# Mutations in a minibinder against a Mesorhizobium CopG protein

The target is the ribbon-helix-helix protein CopG domain-containing protein from Mesorhizobium.

Target sequence: MTRLSVSEELESAADPIADMSRADLRVVLRRAALMLRNVSGVPLEPATADTLDSIAAEMGIGRSDLIQIVLREWLEPTPICRSGR

Starting binder sequence: SLNLSPEQREALGQEAFNQGAKIAADIADDLIKALDESPDGPAETVIKFFRGMSRSDLRMMIGFFEYIIKENGPPPDDGITFLLNLMKEILAQ

All structures and binding effects are computed predictions, not measurements.

## Alanine 28 to leucine

Mutating alanine 28 to leucine in binder helix 1 has a positive predicted effect. Alanine only grazes target Leu29 and Ala33, whereas leucine packs against target Ala32 and Ala33, probably filling space above their small side chains. This variant becomes the baseline.

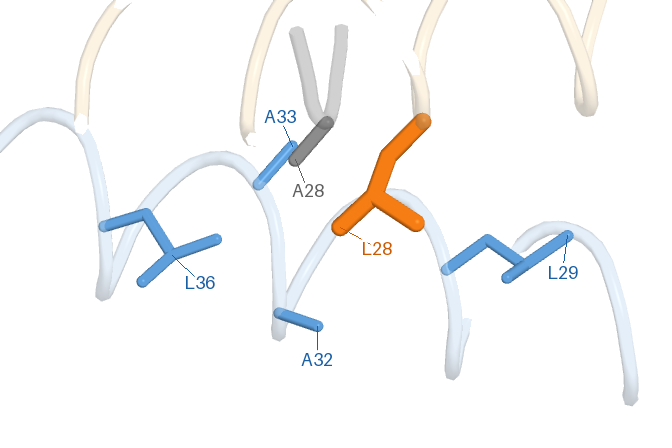
Alanine 28 (gray, old) to leucine (orange, new), with target Leu29, Ala32, Ala33 and Leu36 (blue). These views use one predicted model apiece and draw its polar contacts as dashes; the text follows the consensus of the predictions, so the two can differ.

## Isoleucine 32 to glutamine, glutamate 89 to isoleucine

The predicted effect of this pair is neutral, and the baseline stays. Binder Gln32 still lies against target Leu29 and Arg30. In helix 4, binder Ile89 removes a like-charge pairing with target Glu9 but loses target Ala13, changes that may cancel.

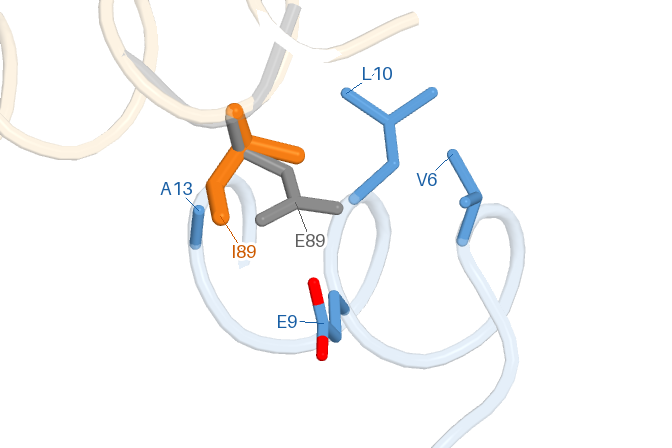
Glutamate 89 to isoleucine, overlaid on the new pose, with target Glu9, Leu10 and Ala13.

## Phenylalanine 17 to isoleucine, proline 42 to glutamate, isoleucine 47 to histidine

This variant is inferior by the score and is discarded. In helix 2, binder Glu42 gains a salt bridge to target Arg22, while His47 remains peripheral. The smaller side chain at binder position 17 loses target Val39, one possible cost among the three mutations.

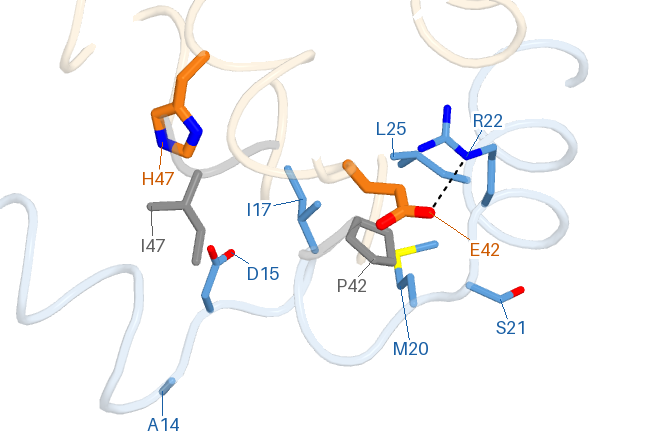
Proline 42 to glutamate and isoleucine 47 to histidine, with target Ala14, Asp15 and Arg22.

## Leucine 12 to arginine, asparagine 72 to lysine

By the score, this variant is comparable to the baseline, which is retained. The pose shifts, and binder position 12 exchanges hydrophobic contacts with target Leu52, Leu66 and Val70 for Ile55 and a salt bridge to Glu58. Binder Lys72 meets target Met35, as asparagine does.

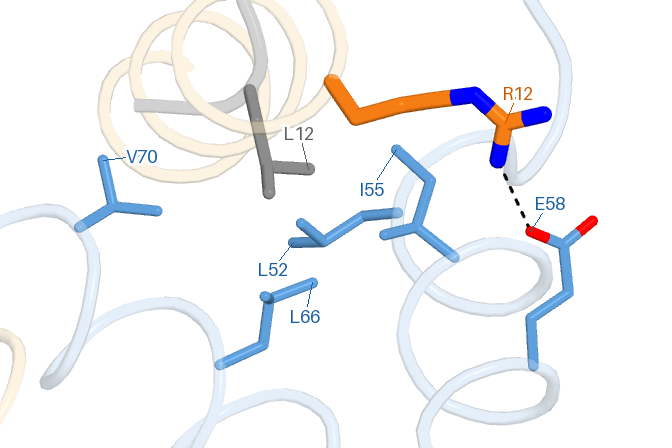
Leucine 12 to arginine, with target Leu52, Ile55, Glu58, Leu66 and Val70.

## Leucine 12 to isoleucine, asparagine 18 to lysine

These helix 1 mutations have a neutral predicted effect and are not kept. Binder Ile12 trades leucine's partners for target Ile55. Binder Lys18 reaches target Leu44 and hydrogen-bonds to the Val42 backbone, without evident net benefit.

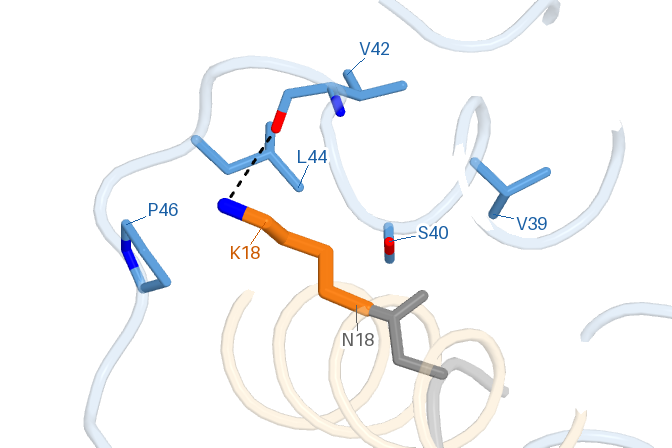
Asparagine 18 to lysine, with target Ser40, Val42 and Leu44.

## Proline 74 to leucine, phenylalanine 82 to aspartate

The predicted effect is positive, and both mutations enter the baseline. Binder Leu74 rests on target Met35 from a loop where proline has no stable contact. Binder Asp82 keeps target Pro16 and exchanges Ile17 for Met20, while nearby binder Ile80 and Leu83 gain target Arg31 and Val28, respectively. The added packing may explain the gain, but neither mutation is tested alone.

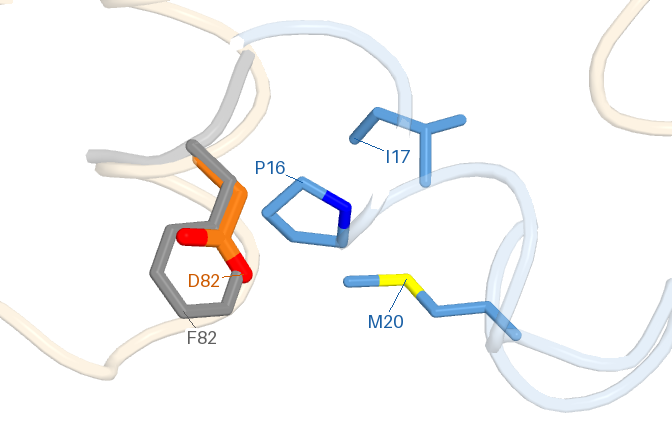
Phenylalanine 82 to aspartate, with target Pro16, Ile17 and Met20.

## Asparagine 18 to aspartate, isoleucine 47 to threonine, leucine 83 to glutamine

Together these have a negative predicted effect and are dropped. Binder positions 18 and 47 stay marginal. Binder Gln83 retains target Val28 and Leu29 but loses Ile17, and a polar amide in this hydrophobic patch is a plausible cost.

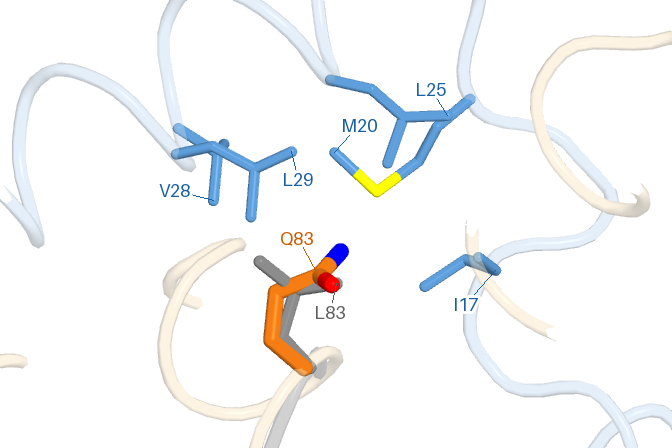
Leucine 83 to glutamine, overlaid on the new pose, with target Ile17, Val28 and Leu29.

## Leucine 12 to isoleucine, leucine 35 to asparagine

The score is essentially unchanged, so the baseline stands. Binder Ile12 only skims the target. Binder Asn35 keeps target Leu25 and gives up packing against Arg22 and Arg26, but a new hydrogen bond to the Arg22 backbone may compensate.

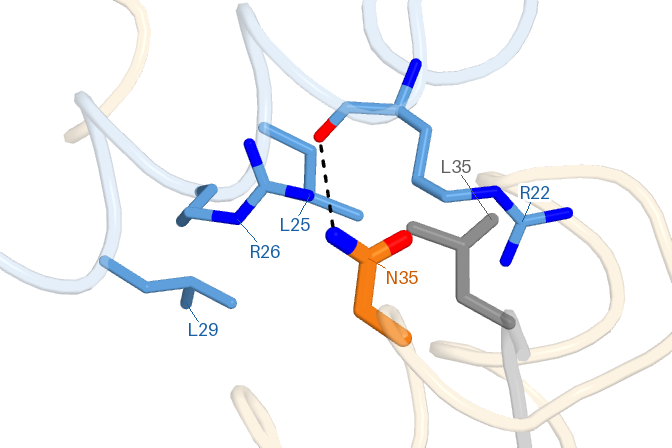
Leucine 35 to asparagine, with target Arg22, Leu25 and Arg26.

## Glutamine 8 to glutamate, aspartate 82 to asparagine

This pair is neutral in predicted effect and is not adopted. Binder position 8 loses target Thr51 and Ile55, and binder Asn82 keeps target Pro16 but not Met20. Neither those lost contacts nor the charge at position 82 appears essential.

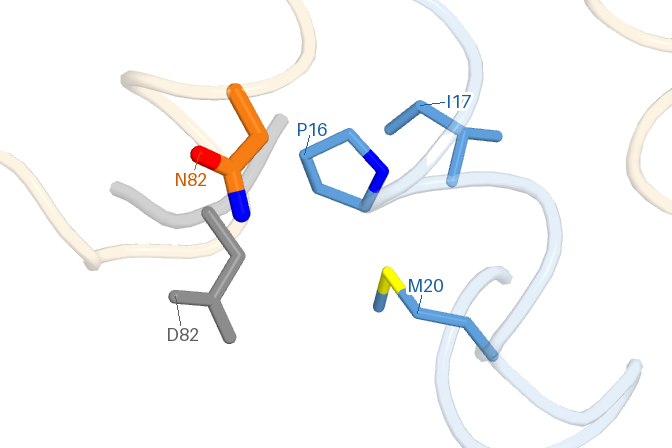
Aspartate 82 to asparagine, with target Pro16, Ile17 and Met20.

## Arginine 9 to threonine, leucine 86 to phenylalanine, glutamine 93 to methionine

By the score, this variant is inferior, and the baseline remains. Binder positions 9 and 93 have little contact to lose. Binder Phe86 meets target Ile17 instead of Ala13 and Ala14, and binder Glu89 parts from target Glu9 and Leu10. The ring may be too bulky to seat this end of helix 4.

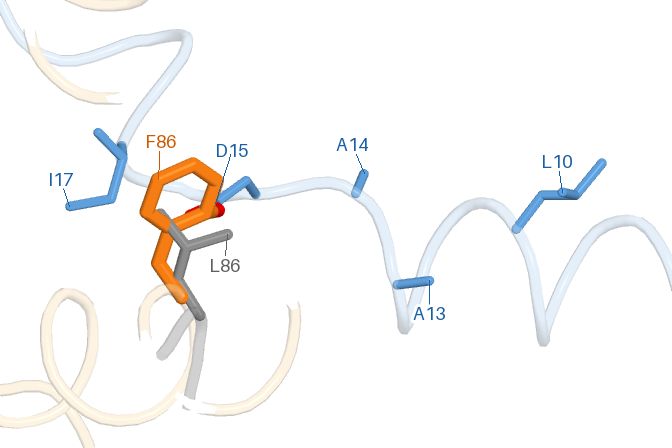
Leucine 86 to phenylalanine, with target Ala13, Ala14 and Ile17.

## Glycine 13 to valine, leucine 28 to glutamate

The predicted effect is neutral, and neither mutation is carried forward. Binder Glu28 loses target Ala32, keeps Ala33 and forms a salt bridge with Arg37. Binder Val13 settles against target Trp74. Either gain could offset the loss of leucine.

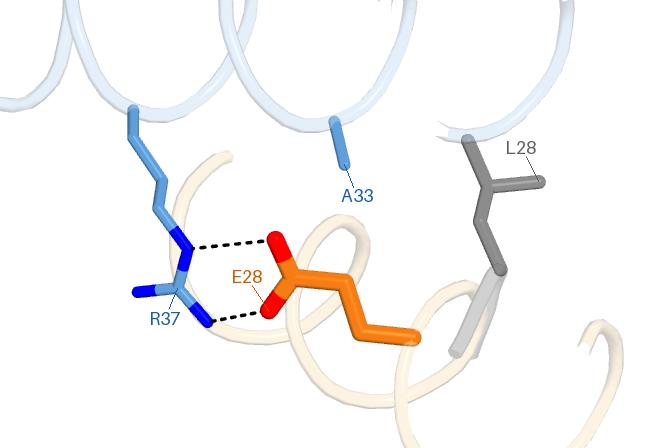
Leucine 28 to glutamate, overlaid on the new pose, with target Ala33 and Arg37.

## Glutamine 19 to lysine, glycine 20 to glutamine, phenylalanine 64 to histidine

This variant is superior by the score and becomes the baseline. The mutated residues' contacts do not explain why: binder Lys19 loses target Ile67, binder Gln20 has no lasting partner, and His64 in binder helix 3 keeps target Leu36. The benefit may be indirect, since binder Asn18 now packs against target Val39 and Ser40, and binder Ala24 against target Leu36.

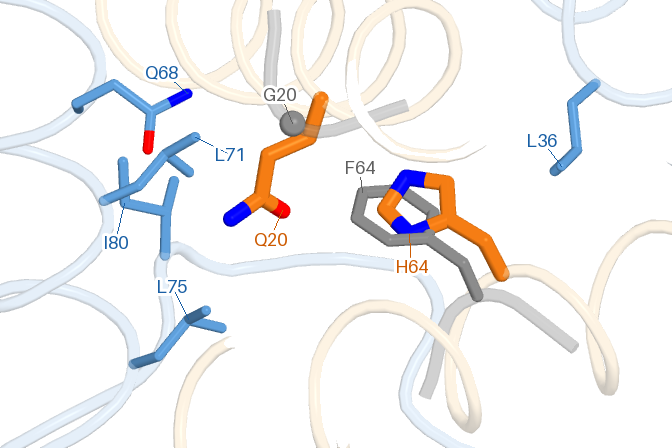
Phenylalanine 64 to histidine and glycine 20 to glutamine, with target Leu36, Gln68 and Leu71.

## Glutamate 15 to isoleucine, glutamine 93 to lysine

A negative predicted effect excludes this pair. Binder position 15 gains a hydrophobic contact with target Ile67, and the binder's terminal residue remains free. Binder Asp82 loses target Met20, but the contacts offer no clear explanation.

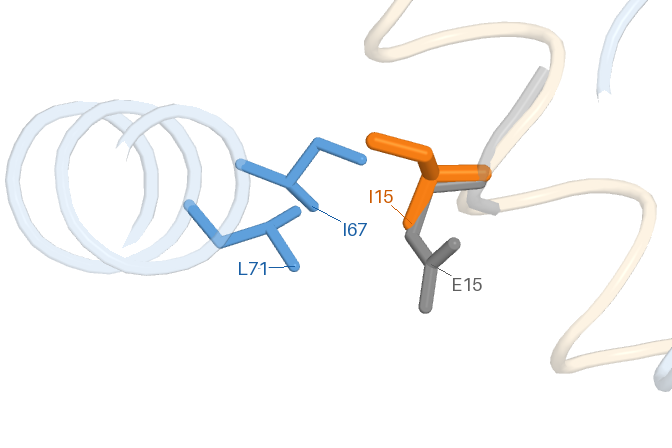
Glutamate 15 to isoleucine, overlaid on the new pose, with target Ile67 and Leu71.

## Isoleucine 80 to tyrosine

This helix 4 variant is inferior by the score and is set aside. Tyrosine keeps target Ala32 and Met35 but exchanges Arg31 for Val28. Binder helix 1 also loses contacts with target Leu36 and Val39, suggesting that the larger ring disturbs the wider fit.

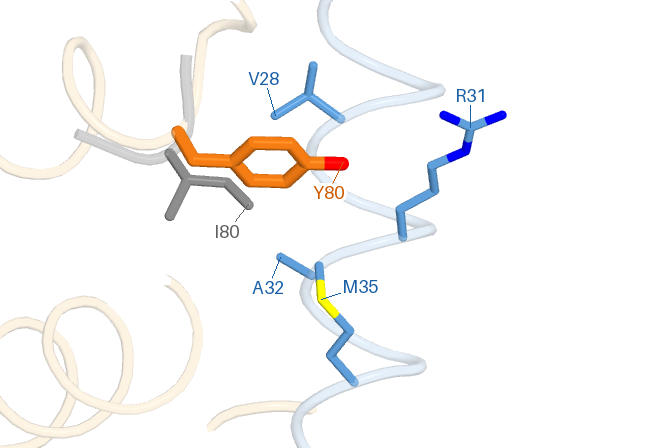
Isoleucine 80 to tyrosine, with target Val28, Arg31, Ala32 and Met35.

## Leucine 28 to tyrosine

The predicted effect of tyrosine here is negative, so leucine stays. In the current baseline, leucine spans target Ala32, Ala33 and Leu36. Tyrosine reaches target Leu29 and Ala32 instead, and its rigid ring probably fits this surface less well.

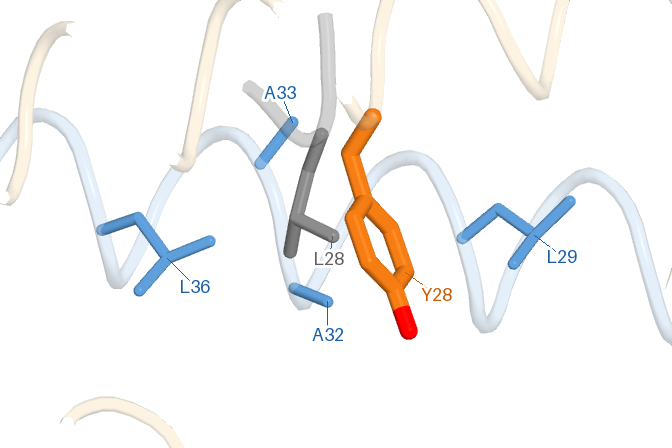
Leucine 28 to tyrosine, with target Leu29, Ala32, Ala33 and Leu36.

## Asparagine 18 to alanine, aspartate 26 to asparagine

This variant roughly matches the baseline by the score and does not replace it. Binder Ala18 preserves contact with target Val39 and Ser40. Binder Asn26 turns a salt bridge to target Arg37 into a hydrogen bond, perhaps tolerated because binder Asp29 also pairs with that arginine.

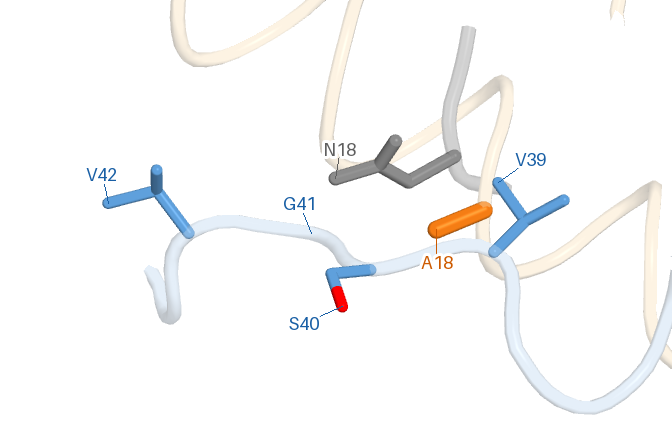
Asparagine 18 to alanine, with target Val39, Ser40, Gly41 and Val42.

## The final design and what the predictions favor

The best design combines alanine 28 to leucine, proline 74 to leucine, phenylalanine 82 to aspartate, glutamine 19 to lysine, glycine 20 to glutamine and phenylalanine 64 to histidine. It is far superior to the start by the score, and its interface is predicted with confidence.

Final binder sequence: SLNLSPEQREALGQEAFNKQAKIAADILDDLIKALDESPDGPAETVIKFFRGMSRSDLRMMIGHFEYIIKENGLPPDDGITDLLNLMKEILAQ

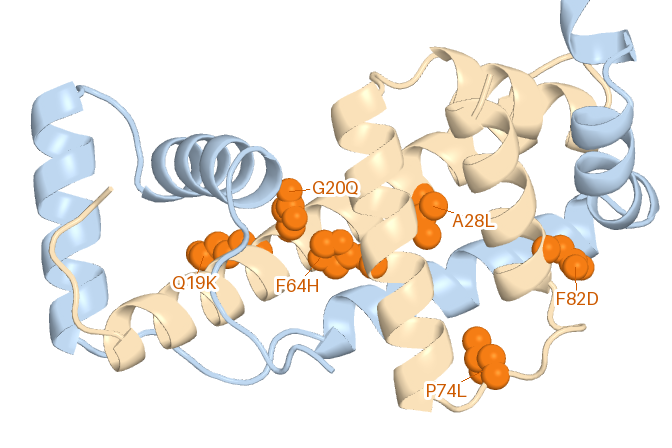
The final complex, with the target pale blue, the binder pale orange and side chains that differ from the start as orange spheres.

The predictions favor aliphatic coverage of the target helix running from Arg22 to Val39. Binder Leu28, Ile68, Leu74 and Ile80 together cover target Ala32, Ala33, Met35 and Leu36. Binder Leu83 and Leu86 extend this surface over target Val28 and Leu29 and onto Ala13, Ala14 and Ile17 of the preceding helix.

Acidic residues complement the target's arginines: binder Asp26 and Asp29 pair with target Arg37, Asp36 with Arg26, and Asp78 with Arg31. Asparagine appears tolerated at binder positions 26, 35 and 82, and new contacts from position 12 bring no net gain in the combinations tried.

The predictions disfavor tyrosine at binder positions 28 and 80, and prefer leucine to alanine at 28. Less certainly, because each comes with other mutations, they also argue against a smaller residue at 17, a polar one at 83 and an aromatic one at 86.